# Editing a nanobody against the transcriptional regulator Xre

The target is the HTH-type transcriptional regulator Xre from Pseudomonadota.

Target sequence: MPRKTDIQAIFQHRLKAARERKSLSQKQLGIQAGMDPFVASTRINRYELGVHQPDLATVQRLADVLEVPTAYLFAGDERLARVILAFDQLSATEKDLLLKKLEAR

Starting nanobody, numbered sequentially along the chain: EVQLVESGGGVVQPGGSLRLSCAASGFNFSTKGMSWVRQAPGKGPEWVSRISYRGLVTYYADSVKGRFTISRDNSKNTLYLQMNSLRPEDTALYYCARWEGGKGPDISSSQGTLVTVSS

Predicted starting complex, target first:
């Protein structure tokens, strides 16, 4: 299924890109996401290569450390990914106003 | 402009407790991970603790683990450090800082609050 393959590839790409944008090594990211320092580098590397898949709780911790919404890590469309990041920066009031505008179309 | 204003420091005996606060303004606090950094007299900065932007992950230097607790209230744009079982070696100027990932914390926007632990 292209969606399954796309989701895995999207996650690998966005995880690595977000980690690099934060100037974090694979070891640093893993440690800061709560992994044992002895295995942190190996686990992040395996996630980025697609050899292992993290569980959802681990994905949430990774997104939290990387300062991105969890949904961003799975956004295949570049414009959608940008919208997710921008939306996250908005106040509650600004989010509501934007939603009204988008939903009224 | 970015401002980080620490408070709650003071003089306390060994074994005592203090709670530090950091009021943040000039940036979107709820989207940034935050850190506490301390600098003892005549020493370089030492990272103390970090909290992720949603608070799901906390991390501590070995020297304070089990004694200090970092927390945040995003509705009040405030970072906290609860310090228990204080020791003389915890004496330092304590800064809050935005966490900048692998670049480390940036303390240039803060003045710090002094904690002195002495008998």
């Amino acid at each position: 299924m292209p969606r399954k393959t796309d989701i895995q590839a999207i996650f690998q790409h966005r995880l690595k890109a977000a980690r690099e944008r934060k100037s974090l090594s694979q070891k640093q990211l893993g440690i800061q996401a709560g992994m044992d320092p002895f295995v942190a580098s190996t686990r992040i590397n395996r996630y980025e290569l697609g050899v292992h898949q993290p569980d959802l709780a681990t994905v949430q911790r990774l997104a939290d450390v990387l300062e991105v919404p969890t949904a961003y890590l799975f956004a295949g469309d570049e414009r959608l990914a940008r919208v997710i990041l921008a939306f996250d920066q908005l106040s509650a009031t600004e989010k509501d106003l934007l939603l009204k505008k988008l939903e009224a179309r | 402009e970015v401002q980080l204003v620490e408070s709650g420091g003071g003089v306390v005996q060994p074994g005592g407790s203090l709670r530090l606060s950091c009021a943040a303004s000039g940036f979107n606090f709820s989207t940034k991970g935050m850190s506490w950094v301390r600098q003892a007299p005549g020493k370089g900065p030492e990272w103390v603790s970090r909290i992720s932007y949603r608070g799901l992950v906390t991390y501590y230097a070995d020297s304070v683990k089990g004694r200090f607790t970092i927390s945040r209230d995003n509705s009040k744009n405030t970072l906290y450090l609860q310090m228990n079982s204080l020791r003389p070696e915890d004496t330092a100027l304590y800064y809050c800082a935005r966490w900048e990932g692998g670049k480390g914390p940036d303390i240039s926007s803060s003045q710090g609050t002094l904690v002195t632990v002495s008998s």

All structures and binding outcomes here are computed predictions, with no experimental measurements behind them.

## 1. Y53N

The binder's Tyr53 rests against target Asp64 and Glu67 and hydrogen-bonds to the Val68 backbone. With asparagine in its place, the variant ranks worse than the start. No reliable pose emerges, but the shorter side chain probably cannot span the same surface.

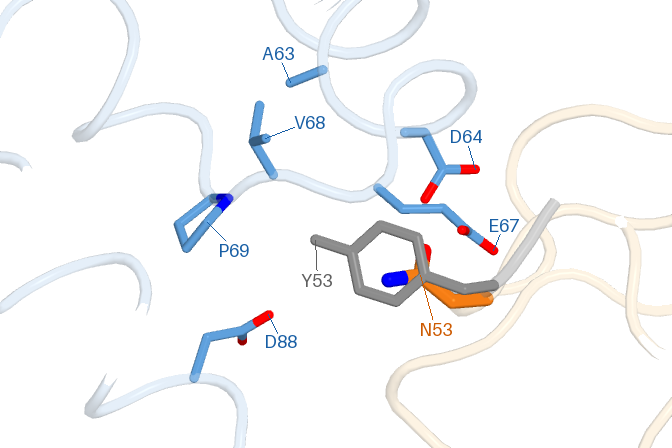
Y53N near target Asp64, Glu67 and Val68, with the old side chain gray, the new one orange and target residues blue. The close-ups each come from a single predicted structure, whose polar contacts are dashed; some don't hold up in repeat predictions, and the text doesn't count them.

## 2. W99Y and E100R

Binder Trp99 lies against target Leu24, Gln32 and Val65, while binder Glu100 only grazes target Lys22. Together, these edits are predicted to improve binding greatly, and both carry forward.

Tyr99 hydrogen-bonds to target Gln32 and touches Val65 and Glu67, and binder Lys103 now meets target Ser23. Arg100 stays peripheral. Tyrosine's hydroxyl may suit this partly polar patch, though this variant cannot separate the edits.

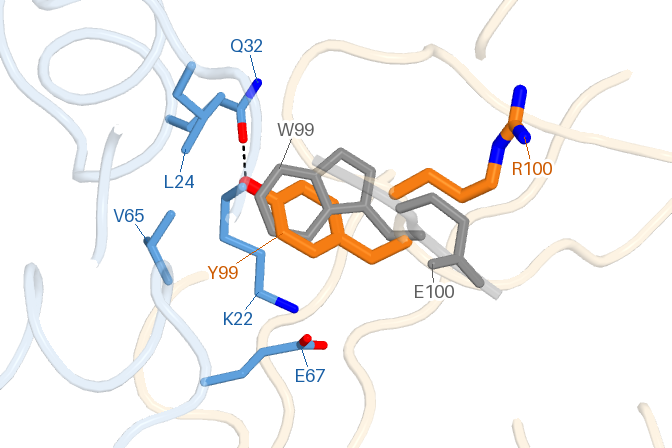
W99Y and E100R beside target Lys22, Gln32, Val65 and Glu67.

## 3. G102A

Binder Gly102 forms a backbone-to-backbone hydrogen bond with target Lys22. Adding just a methyl group is predicted to be strongly deleterious. That bond disappears, as does binder Lys103's contact with target Ser23. The loop probably needs glycine's small size or flexibility to approach so closely.

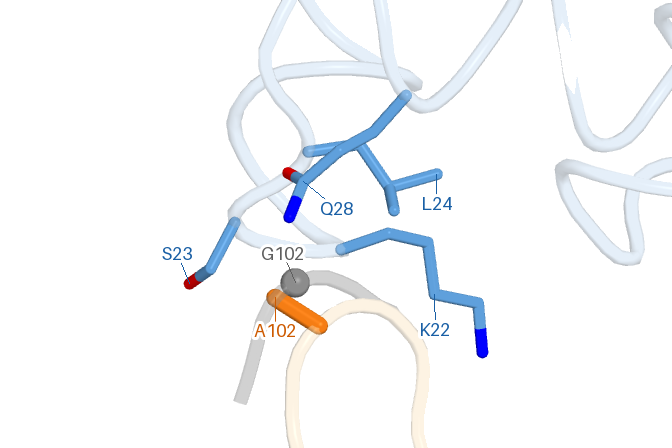
G102A beside target Lys22, Ser23 and Leu24.

## 4. N28T and V57F

Binder Asn28 hydrogen-bonds to the target's Gln89 backbone, and binder Val57 nestles among target Ala33, Arg61 and Val65. This variant ranks far worse than the best design so far.

Thr28 loses the bond, and Phe57 lies against target Gln60, Arg61 and Asp64. Binder Arg54 and Leu56 lose their backbone bonds to that aspartate, suggesting that the bulky ring displaces the loop, although either edit could be responsible.

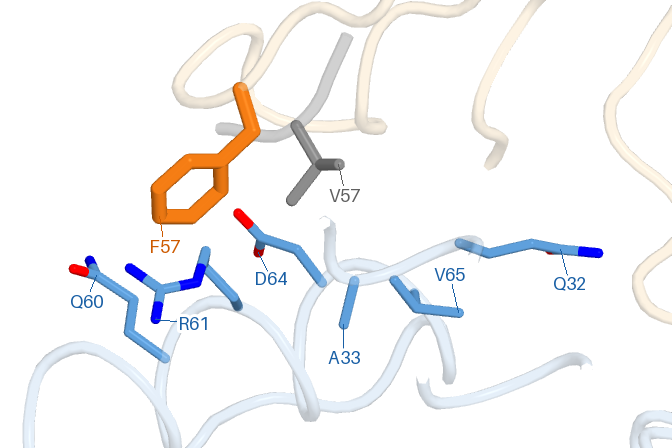
V57F among target Gln60, Arg61, Asp64 and Val65.

## 5. Y53K and G101E

Binder Tyr53 contacts target Asp64, Glu67 and Val68, while binder Gly101 skims target Lys22, Leu24 and Gln32. The variant is expected to be a much weaker binder. Its placement is uncertain, so losing the ring and crowding the glycine's site are only possible explanations.

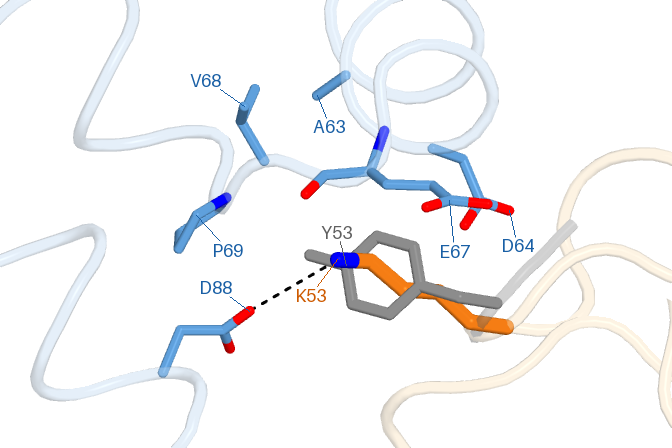
Y53K near target Asp64, Glu67 and Asp88.

## 6. T31N and G33N

Binder Thr31 touches and hydrogen-bonds to target Gln89, and the backbone of binder Gly33 bonds to target Glu67. Asparagines at both positions are predicted to impair binding severely.

Both bonds survive, and Asn33 adds one to the target's Asp64 backbone. However, binder Tyr53, Arg54 and Val57 each lose a contact. A new hydrogen bond may be a poor trade if it unsettles the neighboring loop.

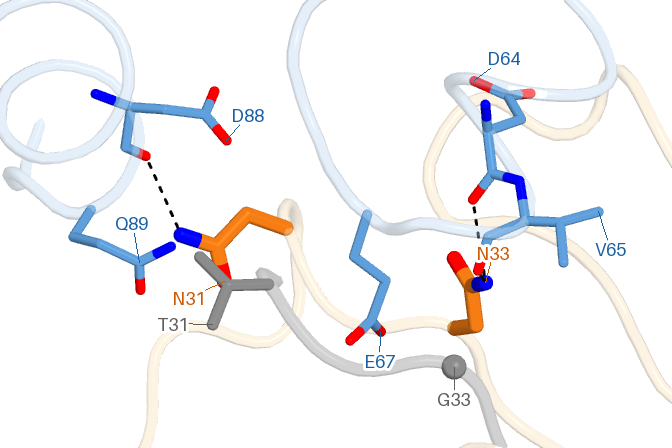
T31N and G33N near target Asp64, Glu67 and Gln89.

## 7. N28R, Y99F and R100S

Binder Asn28 and Tyr99 hydrogen-bond to the target's Gln89 backbone and Gln32, respectively, while binder Arg100 hardly reaches target Lys22. The combination ranks worse.

Arg28 keeps its bond and adds a salt bridge to target Glu94, and Ser100 remains marginal. Phe99 touches target Leu24 and Gln32 but loses the hydrogen bond and the Val65 and Glu67 contacts. The missing hydroxyl is a plausible, unisolated cause.

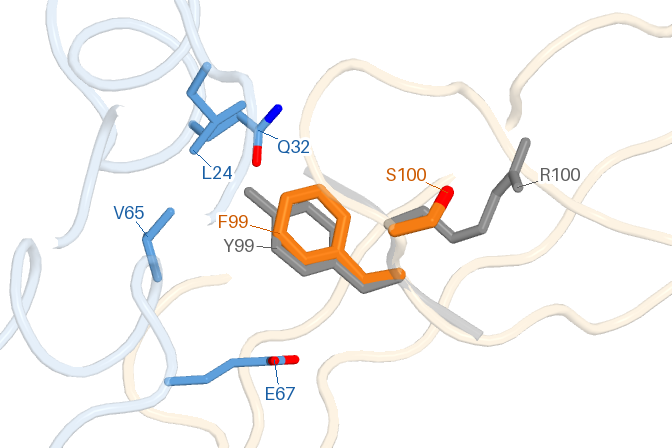
Y99F and R100S with target Leu24, Gln32, Val65 and Glu67.

## 8. S52R

Binder Ser52 sits against target Asp64 and hydrogen-bonds to it. Arginine here is predicted to be highly deleterious. The variant finds no dependable pose; despite its complementary charge, arginine is probably too large for the site.

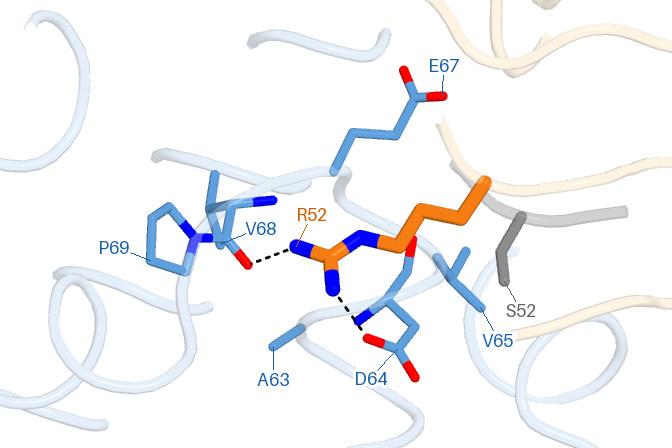
S52R beside target Asp64, Val65 and Glu67.

## 9. Y53R, R54S and Y99W

Binder Tyr53 leans on target Asp64 and Glu67, binder Arg54 forms a salt bridge with that aspartate, and binder Tyr99 bonds to target Gln32. The variant is expected to be a stronger binder and becomes the best design so far.

Arg53 forms a salt bridge with target Asp88, bonds to the Glu67 backbone and touches Val68. Ser54 hydrogen-bonds to target Asp64 through both backbone and side chain, while Trp99 gives up the bond to target Gln32. Reaching Asp88 may drive the gain, but the edits share the credit.

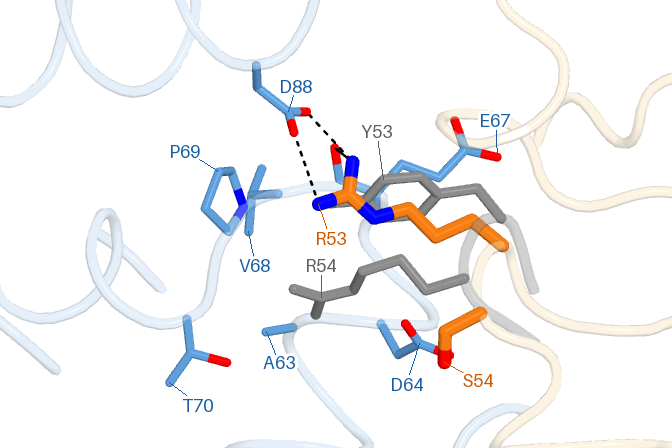
Y53R and R54S near target Asp64, Glu67 and Asp88.

## 10. T31E

Binder Thr31 rests on target Gln89. With glutamate there, the variant ranks far worse. It cannot be placed with confidence, though repulsion from the target's nearby Asp88 is a reasonable guess at the cause.

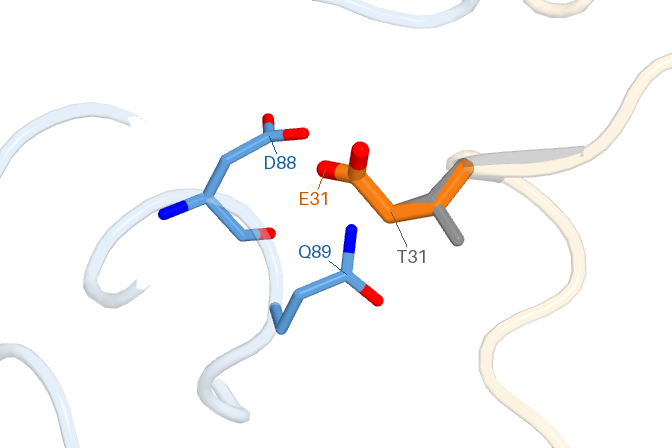
T31E laid onto the earlier design's pose, beside target Asp88 and Gln89.

## 11. T31S, R53I and G102Y

Binder Thr31, Arg53 and Gly102 engage target Gln89, Asp88 and Lys22, respectively. Replacing all three is predicted to impair binding greatly. No convincing pose remains. Losing the salt bridge and putting a ring where even alanine fares badly could both contribute.

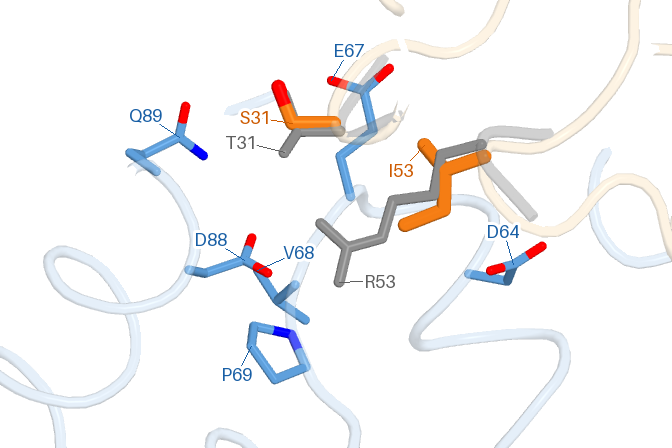
R53I and T31S overlaid on the earlier design's pose, near target Glu67, Asp88 and Gln89.

## 12. R50G

Binder Arg50 lies along target Gln32 and hydrogen-bonds to it. Without this side chain, the nanobody is expected to be a far weaker binder.

Gly50 makes no lasting contact, and binder Ser52, Leu56 and Val57 all lose some packing, although binder Tyr59 picks up target Gln32. The arginine may help position the whole neighboring loop.

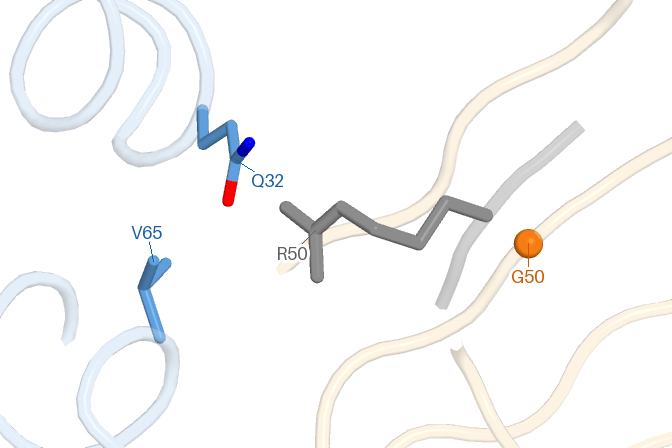
R50G near target Gln32 and Val65.

## 13. W99Y

Binder Trp99 touches target Leu24, Gln32 and Val65. Returning to tyrosine is predicted to be beneficial, and the edit carries forward.

Tyr99 regains its hydrogen bond to target Gln32 and its contact with Glu67. Binder Lys32 gains a salt bridge to that glutamate, though it also nears the target's like-charged Lys22, and binder Arg50 loses its bond to target Gln32. This single edit isolates a preference for tyrosine, probably because it combines ring packing with a well-placed hydroxyl.

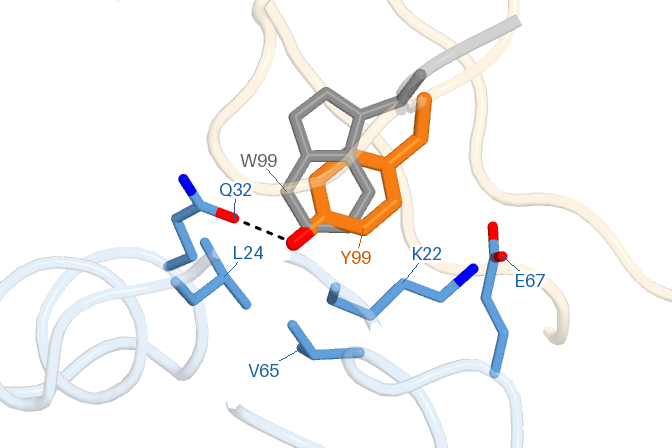
W99Y among target Leu24, Gln32, Val65 and Glu67.

## 14. G33K and G101L

Binder Gly33 bonds through its backbone to target Glu67, and binder Gly101 brushes target Lys22, Leu24 and Gln32. The variant ranks far worse than the best design so far. Its binding geometry is unresolved, but one or both sites may lack room for a large side chain.

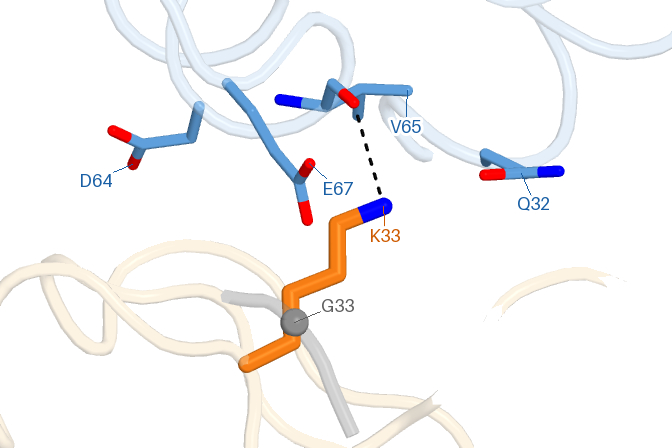
G33K near target Asp64, Val65 and Glu67.

## 15. R53M and Y59K

Binder Arg53 reaches target Glu67, Val68 and Asp88, while binder Tyr59 covers target Ile31. These edits are predicted to be strongly deleterious.

Met53 contacts target Asp64 instead, with no salt bridge. Lys59 leaves target Ile31 and sits near Lys22. Lost attraction, lost packing and new repulsion could all play a part.

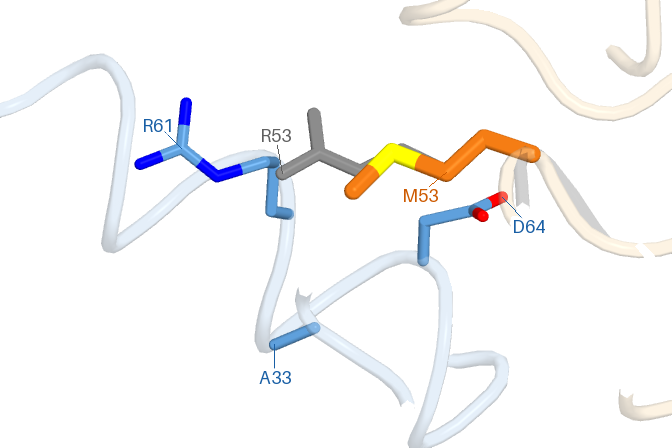
R53M with the old binder laid onto the new pose, near target Ala33, Arg61 and Asp64.

## 16. S54R

Binder Ser54 holds target Asp64 through backbone and side-chain hydrogen bonds. Arginine is predicted to be roughly neutral, so serine stays.

Arg54 keeps the backbone bond and forms a salt bridge with the same aspartate, while binder Arg53 and Leu56 change their packing. The two side chains appear to be comparable partners for this acid.

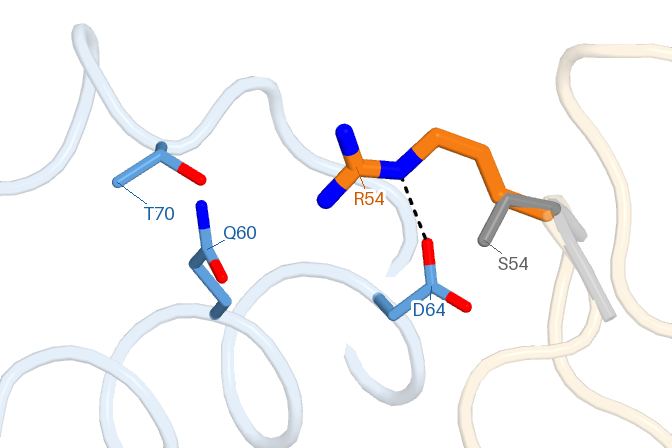
S54R beside target Gln60, Asp64 and Thr70.

## 17. Y99W and G101S

Binder Tyr99 contacts target Gln32, Val65 and Glu67, and binder Gly101 passes lightly over target Lys22, Leu24 and Gln32. The pair is predicted to impair binding sharply.

Trp99 retains only packing against target Gln32, Ser101 meets target Leu24, and binder Lys32 loses its salt bridge. Tryptophan alone makes a smaller difference in variant 13, so serine probably adds to the cost.

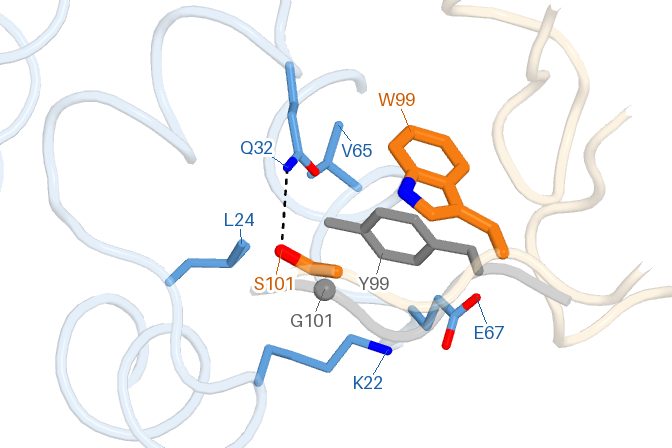
Y99W and G101S near target Leu24, Gln32 and Glu67.

## 18. T31N, R50T and R53K

Binder Thr31 and Arg50 rest on target Gln89 and Gln32, respectively, and binder Arg53 pairs with target Asp88. This variant is expected to be a much weaker binder. With no trustworthy pose, contacts cannot explain why, but keeping a positive charge at position 53 does not rescue the combination.

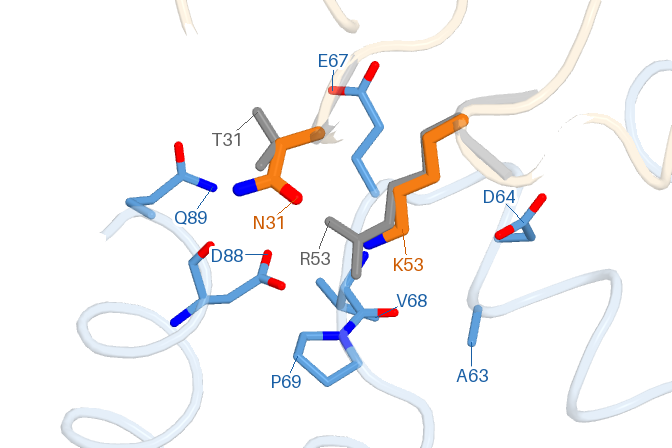
R53K and T31N superimposed on the earlier design's pose, near target Glu67, Asp88 and Gln89.

## 19. V57S and Y99H

Binder Val57 fits among target Ala33, Arg61 and Val65, and binder Tyr99 meets target Gln32, Val65 and Glu67. The variant ranks far worse. It settles into no clear pose; the smaller, more polar side chains may leave target Val65 poorly covered.

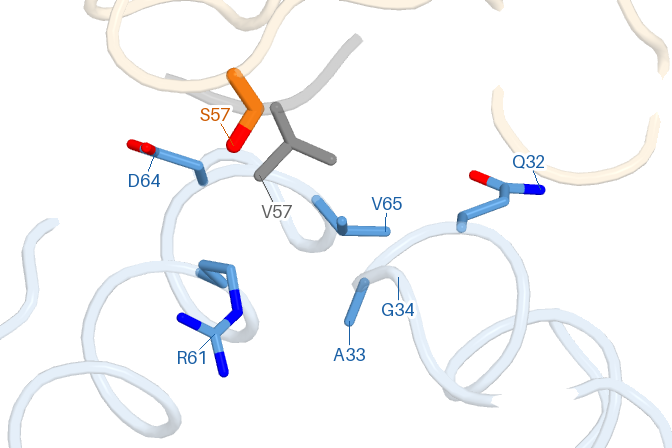
V57S among target Ala33, Arg61 and Val65.

## What Xre wants from a binder

Variant 13 is the best overall. It carries Y53R, R54S, W99Y and E100R, ranks far better than the start and has a confidently predicted interface.

Final sequence: EVQLVESGGGVVQPGGSLRLSCAASGFNFSTKGMSWVRQAPGKGPEWVSRISRSGLVTYYADSVKGRFTISRDNSKNTLYLQMNSLRPEDTALYYCARYRGGKGPDISSSQGTLVTVSS

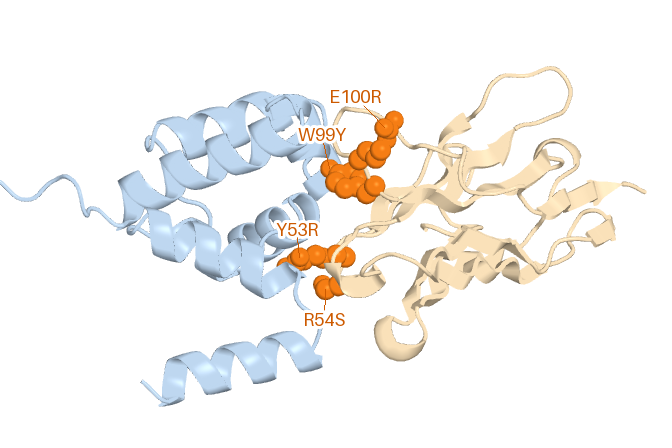
The final complex, with the target pale blue, the binder pale orange and side chains that differ from the start as orange spheres.

The predictions favor well-placed partners for the target's acidic residues. Binder Ser52 and Ser54 hydrogen-bond to target Asp64, and arginine is tolerated at 54 but not at 52. Binder Arg53 reaches target Asp88, while binder Lys32 and the Gly33 backbone engage target Glu67.

Around these, the predictions favor close packing: a compact, nonpolar Val57 against target Ala33 and Val65, an aromatic Tyr59 on target Ile31, a long Arg50 along target Gln32 and a small, uncharged Thr31 on target Gln89. Binder position 99 does best with tyrosine, which both packs and hydrogen-bonds. Evidence for positions 57 and 59 comes only from combined edits, and Arg100's contribution is never isolated.

The edits to avoid are an acid at binder position 31, bulk at 52, removal of the side chain at 50 and replacement of the binder's interface glycines. Every variant that alters Gly33, Gly101 or Gly102 ranks far worse, though only Gly102 is tested alone. Where the binder's backbone approaches this target, the predictions favor leaving it room.